The target is acylphosphatase from Bacillaceae.

Target sequence: MKSIHAIVFGVVQGVGFRNFVQKTAEKNHLYGWVRNRKDGTVEIAAEGEKTSIEQFVQTVKTGSAFSHVERVEIEDDADIQHDRQFSIRG

Starting antibody Fv, numbered sequentially along each chain: VH: QVQLVQSGAEVKKPGSSVKVSCKASGYSITDHPMEWVRQAPGQGLEWMGIIDVDIDMRDYNQRFKGRVTITADESTSTAYMELSSLRSEDTAVYYCARLASPRTKNSDLWGQGTLVTVSS VL: DIVMTQTPLSLSVTPGQPASISCRSSQSFLYSNGNTLVHWYLQKPGQSPQLLIYEVSNRASGVPDRFSGSGSGTDFTLKISRVEAEDVGVYYCMQSLLSRRTFGQGTKLEIK

Predicted structure:
């Protein structure tokens, strides 16, 4: 099991990006959460099988057709609270 | 062979609706977002909207004021664009086009076009 | 909306001569993170548009090397080093950075 904390920069708020992240996480069987930050970034906490986390990160870096991802800052080994689901927290 | 094949030409009366289909073959419509573009006679290209089937998300050009609905049927690998409350200025060729990827957002494959004529 | 303005709207070129088409965006906000989402399409007479250049300067598969793209900020250029008869049609620039994509007005290329 691997866990990460990530901050996503770009045109990522108001464009359905949190929904995109949640659906991507669910497809990769990940637990955690995603939220908007006041500075315009999107914050992600995710945990799951190592290869699933790696695929999730690549998909987030690619972004959706509705958004534009400039960069993703990632910290490994994050302490993550979740209810065995991937939720949108704001 | 990778291709997009659209439904045939239609003649419609003002106030009616039209639904143009776009069948993808040689790839899965869940792997590439699809957008719709129209071209009135002698005019340039006008973007109408986009669907990403994989994440079930859509966006539309607000110029159409909610008259456009874009849908897809994954089981038949077919996207649809419906334009309602037709007016004579909606006479155009309607194209579907897929994006190469969500990141690059360039349209690397285009359908053959569907002429829709709106006349009394 | 971002307005993409093409110049000229029409040009007539002797075969073998170069051609240049300019595209200017109304806003200079195009993100400079290494990928500029400005593309060029060619619509030959009676055909659907086809991708010519993507991300400013990358030729699409099968596009001859006489086509090249360049630019940054708000100003983008498509060049044809030696125009051939098969190059006739309407050239469109297009931005896809924002969810509402926009095309330039088109530049009609004709052979003299």
């Amino acid at each position: 099991m691997k866990s990460i904390h990530a901050i996503v920069f770009g045109v990522v708020q108001g464009v359905g990006f949190r929904n995109f992240v949640q659906k991507t996480a669910e497809k990769n069987h990940l637990y955690g959460w995603v939220r908007n930050r006041k500075d315009g970034t999107v914050e992600i906490a995710a945990e799951g099988e190592k290869t699933s986390i790696e695929q999730f990160v690549q998909t987030v870096k690619t972004g959706s057709a509705f958004s534009h991802v400039e960069r993703v800052e990632i910290e490994d080994d994050a302490d993550i609270q979740h209810d065995r689901q991937f939720s949108i927290r704001g | 062979q990778v291709q997009l094949v659209q439904s045939g030409a239609e003649v419609k009366k003002p106030g009616s609706s039209v639904k143009v289909s776009c069948k993808a073959s040689g790839y899965s419509i869940t792997d590439h977002p699809m957008e719709w573009v129209r071209q009135a006679p002698g005019q340039g290209l006008e973007w109408m909207g986009i669907i990403d089937v994989d994440i079930d998300m859509r966006d539309y050009n607000q110029r159409f004021k909610g008259r456009v609905t874009i849908t897809a049927d994954e089981s038949t690998s077919t996207a649809y664009m419906e334009l309602s409350s037709l007016r004579s200025e909606d006479t155009a060729v309607y194209y579907c086009a897929r994006l190469a990827s969500p990141r690059t957002k360039n349209s690397d494959l285009w359908g053959q076009g569907t002429l829709v004529t709106v006349s009394s | 909306d971002i307005v993409m303005t093409q110049t000229p709207l029409s040009l007539s070129v002797t075969p073998g001569q170069p051609a240049s088409i300019s595209c200017r965006s109304s806003q200079s906000f195009l993100y400079s993170n290494g990928n500029t989402l400005v593309h060029w399409y060619l619509q030959k007479p009676g055909q659907s548009p086809q991708l010519l250049i993507y991300e400013v300067s990358n030729r699409a598969s099968g596009v001859p090397d006489r086509f090249s793209g360049s630019g940054s900020g708000t100003d983008f250029t498509l060049k044809i080093s030696r125009v051939e008869a098969e190059d006739v049609g309407v050239y469109y620039c297009m931005q896809s950075l924002l969810s509402r994509r926009t095309f330039g007005q088109g530049t009609k290329l004709e052979i003299k």

All structures and outcomes described here are computed predictions, and none has been checked by experiment.

The first candidate makes the change light N35→Y in the starting design, which serves as the reference until a candidate outranks it. Light N35, in CDR-L1, has no steady contact with the target. The ranking is essentially unchanged, and the change is not kept. The tyrosine finds no lasting partner either, while nearby light Y31 loses its packing against target H68.

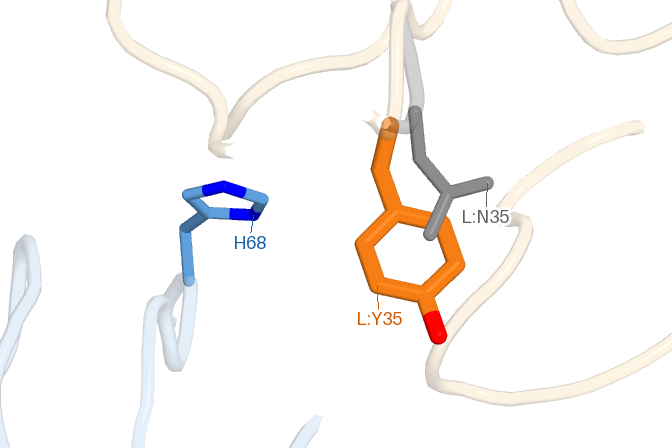
Light N35→Y near target H68, with the old side chain in gray, the new one in orange and target residues in blue. In every panel, a dashed line is a polar contact in that particular model; the text goes by what most predictions agree on, which may be fewer bonds.

Heavy M57→A + heavy S101→T + light Y31→G alters three loops at once. Heavy M57 in CDR-H2 rests against target G16 and F66, heavy S101 in CDR-H3 has no stable partner, and light Y31 covers target V11, H68 and E70. The candidate ranks lower and cannot be placed reliably on the target. Removing two large contacting side chains is a plausible cause, although this candidate does not separate their effects.

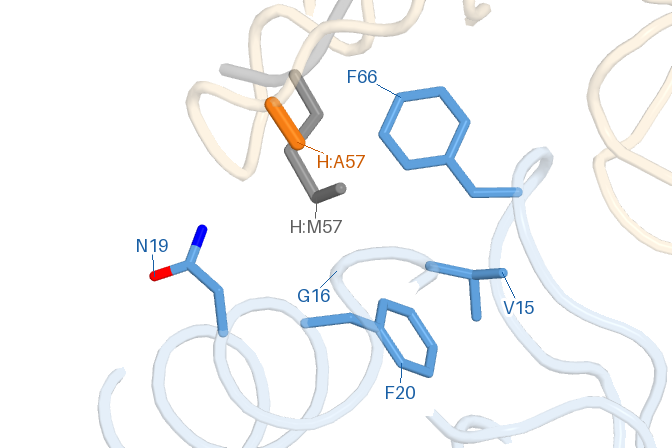
Heavy M57→A with target V15, G16, N19, F20 and F66.

Heavy R103→K exchanges one positive side chain for another in CDR-H3, where the arginine lies against target T62. Predicted affinity holds about level, so the reference stays. The lysine only grazes target T62, which suggests that this contact contributes little.

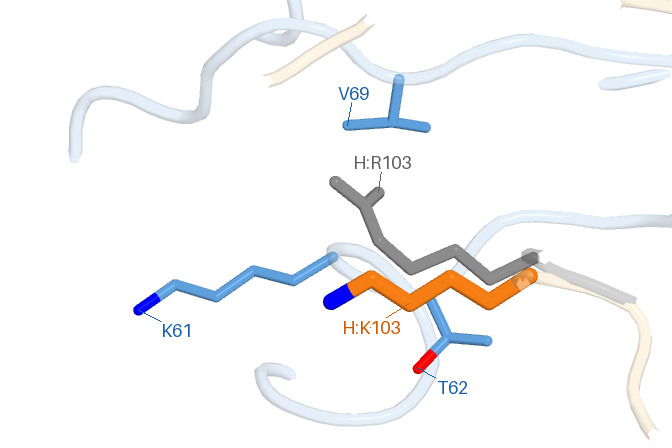
Heavy R103→K beside target K61, T62 and V69.

Heavy M57→A on its own shortens the side chain that meets target G16 and F66 to a methyl group. The change is predicted to destabilize the complex severely, and no dependable binding pose emerges. The long, flexible methionine probably fills space between two target loops that alanine leaves empty.

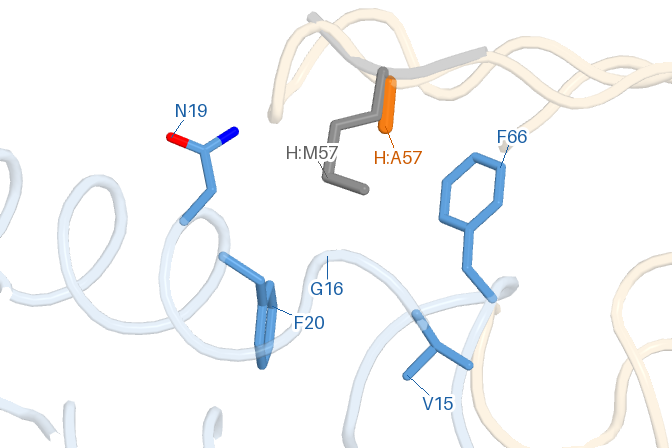
Heavy M57→A, laid onto the reference pose, with target V15, G16, N19, F20 and F66.

In heavy D56→L + heavy P102→Y, the original CDR-H2 aspartate only brushes target K23, and the CDR-H3 proline sits against target S64. The modelled interface deteriorates. The pose is too uncertain to assign new contacts, so it is unclear whether the lost charge, the added bulk or the release of the proline's backbone constraint is responsible.

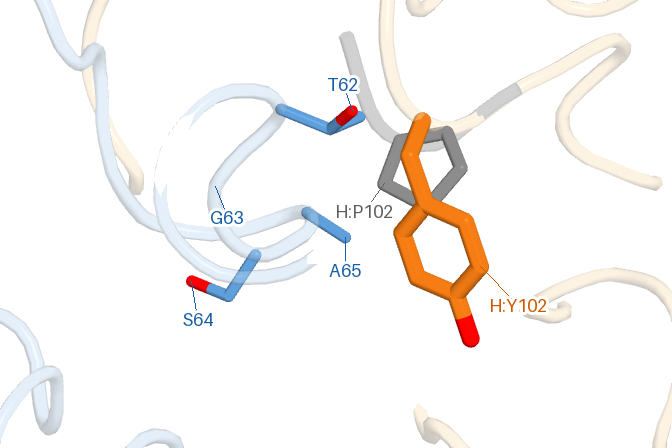
Heavy P102→Y alongside target T62, G63, S64 and A65.

Heavy D54→Q + heavy P102→N replaces the same proline, next to target S64, and a CDR-H2 aspartate that forms a salt bridge and a backbone hydrogen bond with target K27. This candidate ranks higher and becomes the reference. Heavy N102 retains the contact with target S64 and adds a hydrogen bond to the backbone of target A65, against which heavy L99 now packs. Heavy Q54 hardly reaches target K27. The salt bridge thus appears dispensable, and the new hydrogen bond may help, but neither change can be credited alone.

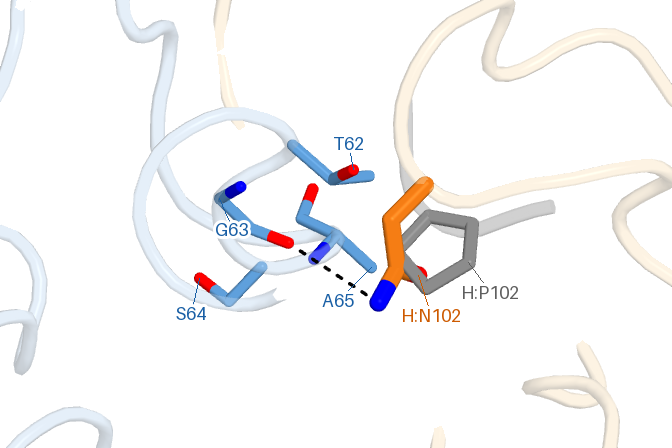
Heavy P102→N with the target segment from T62 to A65.

Heavy D52→Y puts an aromatic ring at a CDR-H2 position where aspartate lies against target F66. Predicted affinity falls sharply, and the antibody has no well-defined placement. Heavy I50, M57 and D59 also surround target F66 in the starting design, so there may be too little room for a tyrosine.

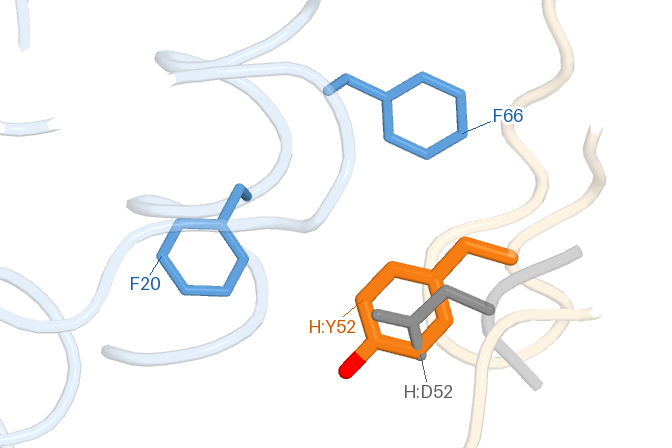
Heavy D52→Y near target F20 and F66.

Heavy Q54→F replaces the glutamine that has only a marginal contact with target K27. The modelled interface improves, and the change is carried forward. The phenylalanine lies against target K23, and heavy M57 gains target V15, although heavy L99 and light R101 lose their contacts with target A65. A lysine has a long hydrocarbon stem beneath its charged tip, which probably makes this face of the target helix a suitable bed for an aromatic ring.

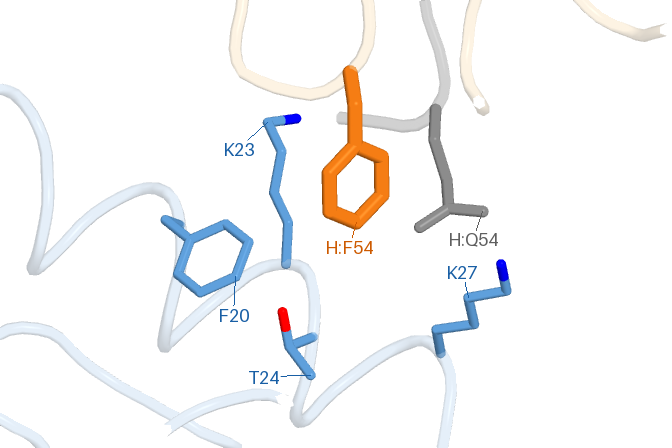
Heavy Q54→F with target F20, K23, T24 and K27.

The next candidate is heavy P33→A + heavy N102→P + light N35→R. Heavy P33 in CDR-H1 contacts target A65, heavy N102 now meets target S64 and hydrogen-bonds to the backbone of target G63, and light N35 has no steady partner. The combination ranks far lower. Heavy A33 scarcely touches target A65, heavy P102 lies along target T62 to S64 without the hydrogen bond, and light R35 stays unengaged. Heavy K105 trades its packing on target A65 for hydrogen bonds to the backbone of target S64 and A65. The weaker packing and the lost asparagine bond may outweigh these gains, but the individual effects are unresolved.

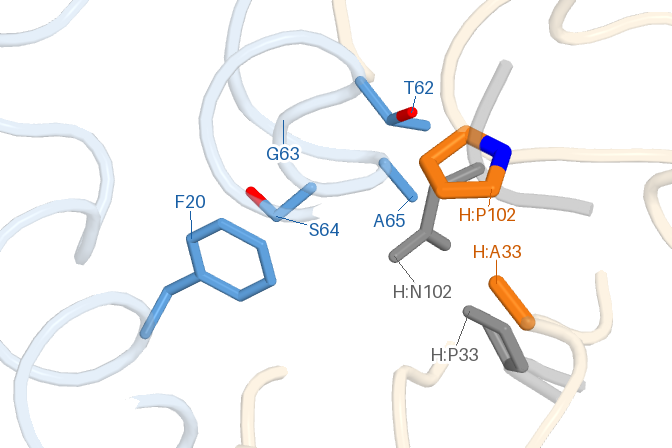
Heavy N102→P + heavy P33→A with target F20 and T62 to A65.

Heavy D52→Y + heavy R58→M + heavy N102→E changes the aspartate against target F66, a CDR-H2 arginine that skims the same ring, and the asparagine at target G63 and S64. A large drop in predicted affinity follows, with no trustworthy pose. The tyrosine alone causes a large drop in an earlier reference and may be sufficient here, so little can be concluded about the other two changes.

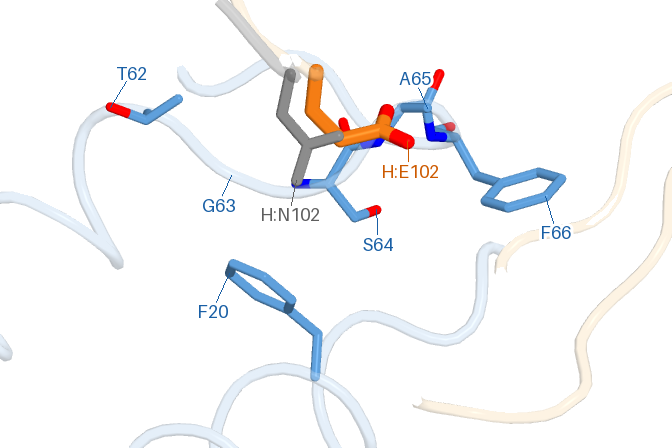
Heavy N102→E, superimposed on the reference pose, with target F20 and T62 to F66.

Light L37→F enlarges a CDR-L1 residue that has no persistent target contact. The change is predicted to stabilize the complex and enters the reference. The new ring touches target H68 only lightly, but light L98 in CDR-L3 now packs against that histidine, while heavy P33 and K105 lose their packing on target A65. The benefit may be indirect, with the larger side chain settling the light-chain loops around target H68.

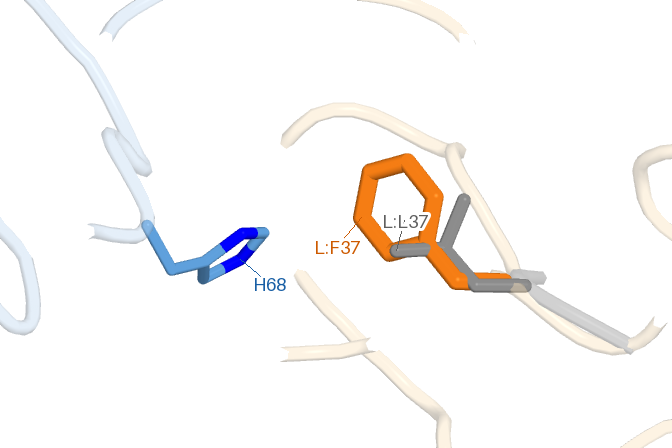
Light L37→F beside target H68.

Light Y31→R substitutes a positive side chain for the tyrosine, which in this reference rests on target H68. The candidate ranks about the same and is not adopted. The arginine makes only glancing contacts with target V11 and E70 and forms no salt bridge with the glutamate. The aromatic ring seems replaceable here, and a nearby opposite charge brings no evident gain.

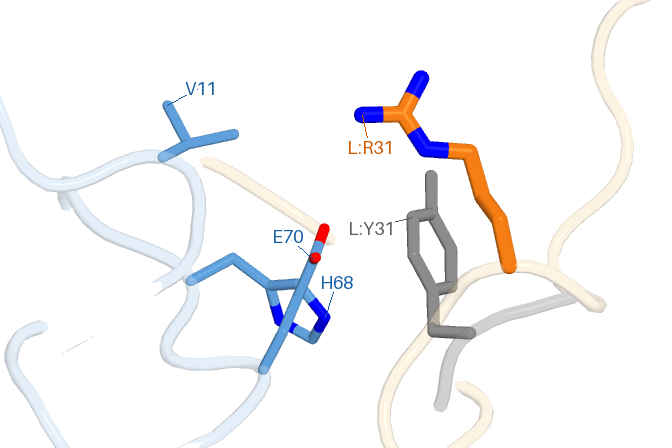
Light Y31→R with target V11, H68 and E70.

Heavy F54→E places an acid where the phenylalanine now lies across target K23 and K27. The modelled interface deteriorates markedly. The glutamate forms a salt bridge with target K27, and heavy P33 and I55 gain packing on target A65 and K23, respectively. However, heavy M57 loses target V15, light L98 loses target H68, and light N33 loses a hydrogen bond to the backbone of target V69. An exposed ion pair, which must compete with water, is probably a poor substitute for the ring's nonpolar contact.

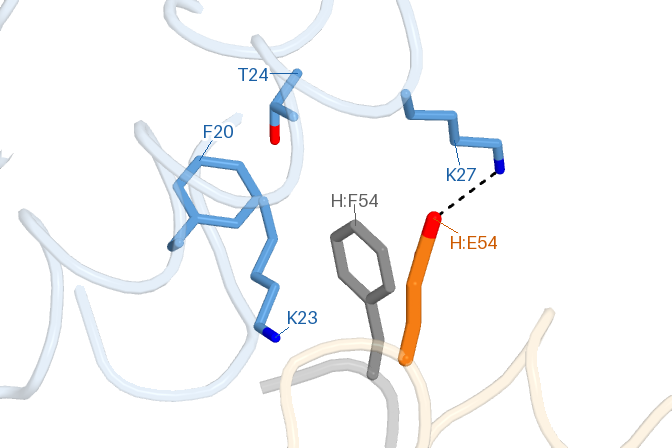
Heavy F54→E facing target F20, K23, T24 and K27.

Heavy D52→E + heavy L99→I + heavy R103→G lengthens the acid next to target F66 and changes two CDR-H3 residues that only skim target A65 and T62, respectively. Predicted affinity rises, and all three changes are kept. Heavy E52 contacts target S64 and F66 and hydrogen-bonds to the backbone of target A65, whereas heavy I99 has no steady contact and heavy G103 remains marginal. Heavy P33 regains target A65 and heavy F54 adds target T24, while heavy I55 leaves target F66 and heavy N102 leaves target G63 and S64. The glutamate's extra reach is a plausible explanation, though no candidate isolates it.

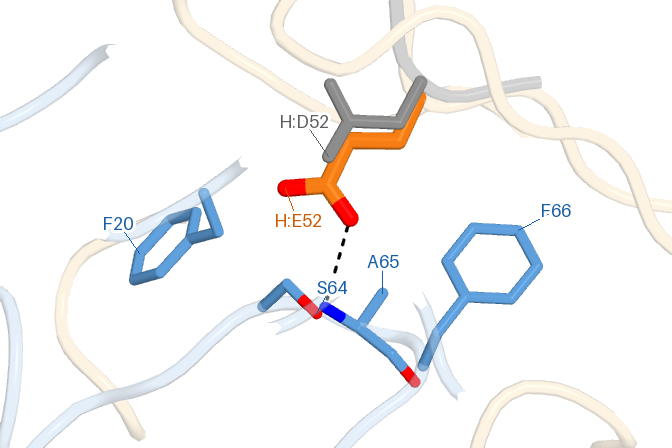
Heavy D52→E with target F20, S64, A65 and F66.

Heavy M57→V introduces a short, branched side chain where methionine spans target V15, G16 and F66. This candidate ranks lower than the reference. Valine keeps only target F66; in addition, heavy D31 loses a salt bridge with target K27 and heavy F54 loses target T24. Together with the larger penalty for alanine, this suggests that the position needs length as well as nonpolar character.

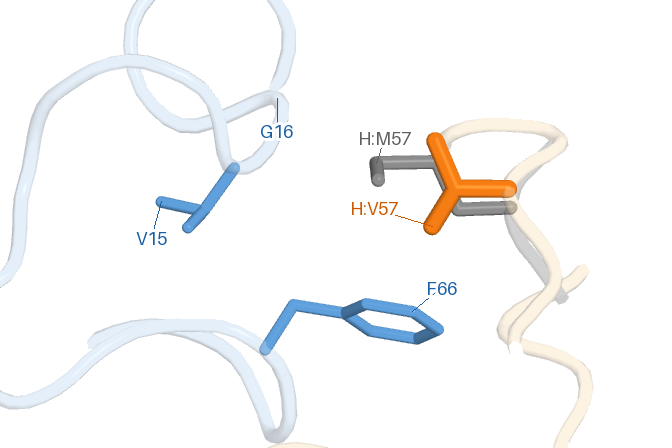
Heavy M57→V near target V15, G16 and F66.

Heavy I55→W + heavy K105→F + light S32→K replaces three hydrogen-bonding residues. Heavy I55 bonds through its backbone to target N19 and lies against target F20, heavy K105 bonds to the backbone of target S67, and light S32 bonds to target E70. The set is predicted to destabilize the complex. The tryptophan spreads over target G16, N19, F20, K23, S64 and F66, and the phenylalanine covers target G63 to A65, but neither keeps its predecessor's hydrogen bond. Light K32 still engages target E70 but approaches the like charge of target R71. Heavy D31, E52 and M57 lose their links to target K27, F66 and V15, respectively. The added bulk may displace better contacts, and charge repulsion may also contribute.

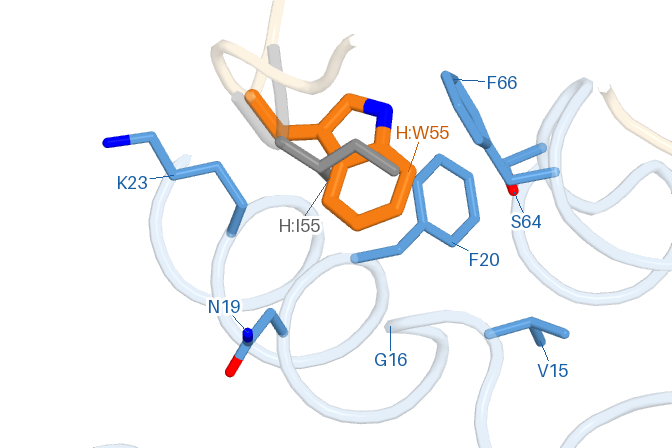
Heavy I55→W among target V15, G16, N19, F20, K23, S64 and F66.

Heavy E52→D + heavy F54→D + light Y31→H alters the glutamate that engages target S64 to F66, the phenylalanine on target F20, K23 and T24, and the tyrosine on target H68. Predicted affinity falls, and the reference stands. Heavy D52 reaches only target F66, heavy D54 forms a salt bridge with target K27 as heavy D31 loses its own, and light H31 just brushes target H68 and E70. Heavy D59 also comes away from target F66. Loss of the heavy F54 ring is a likely contributor, given the result with glutamate there, and the missing bond to target A65 may add to it.

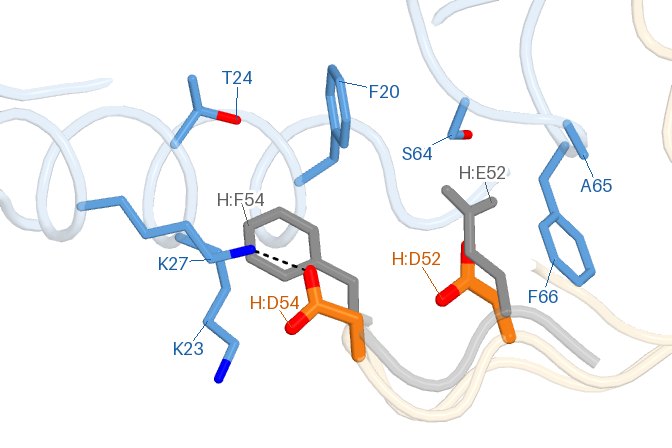
Heavy F54→D + heavy E52→D with target F20, K23, T24, K27 and S64 to F66.

The best design carries heavy D52→E + heavy D54→F + heavy L99→I + heavy P102→N + heavy R103→G + light L37→F. It ranks far higher than the starting design, and its interface is modelled with confidence.

Final sequence: VH: QVQLVQSGAEVKKPGSSVKVSCKASGYSITDHPMEWVRQAPGQGLEWMGIIEVFIDMRDYNQRFKGRVTITADESTSTAYMELSSLRSEDTAVYYCARIASNGTKNSDLWGQGTLVTVSS VL: DIVMTQTPLSLSVTPGQPASISCRSSQSFLYSNGNTFVHWYLQKPGQSPQLLIYEVSNRASGVPDRFSGSGSGTDFTLKISRVEAEDVGVYYCMQSLLSRRTFGQGTKLEIK

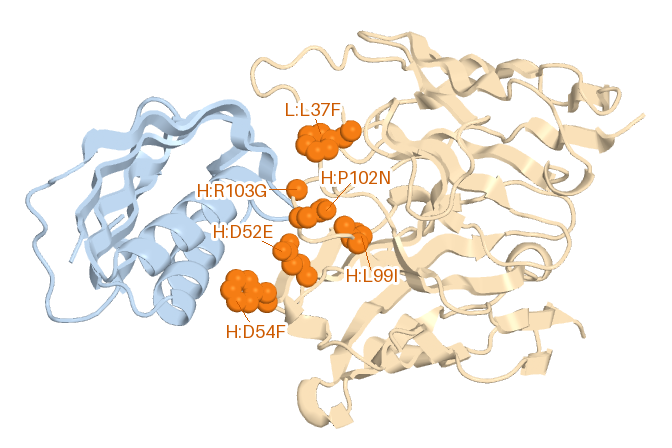
The final complex, with the target in pale blue, the binder in pale orange and side chains that differ from the start as orange spheres.

The predictions favor a binder that surrounds target F66 and hydrogen-bonds to the backbone on either side of it. Heavy I50, E52, M57 and D59 and light S99 enclose the ring, heavy E52 and light S99 bond to target A65, and heavy K105 bonds to target S67. Heavy position 57 does best with a long nonpolar side chain that also reaches target V15 and G16. Heavy position 52 suits a slender acid, with glutamate favored only as part of a combined change.

On the target helix bearing F20, K23 and T24, the predictions prefer an aromatic ring at heavy position 54, leaving heavy D31 to pair with target K27. Around target H68 they favor phenylalanine at light position 37, alongside light L97 and L98, while light S32 and N33 supply hydrogen bonds at target E70 and V69. Light position 31 accepts arginine, and heavy position 103 appears tolerant.

The clearest things to avoid are a short side chain at heavy position 57, tyrosine at heavy position 52 and an acid at heavy position 54, even one that forms a salt bridge. Large aromatics at heavy positions 55 and 105 and a positive charge near target R71 are also suspect, although they are only assessed together.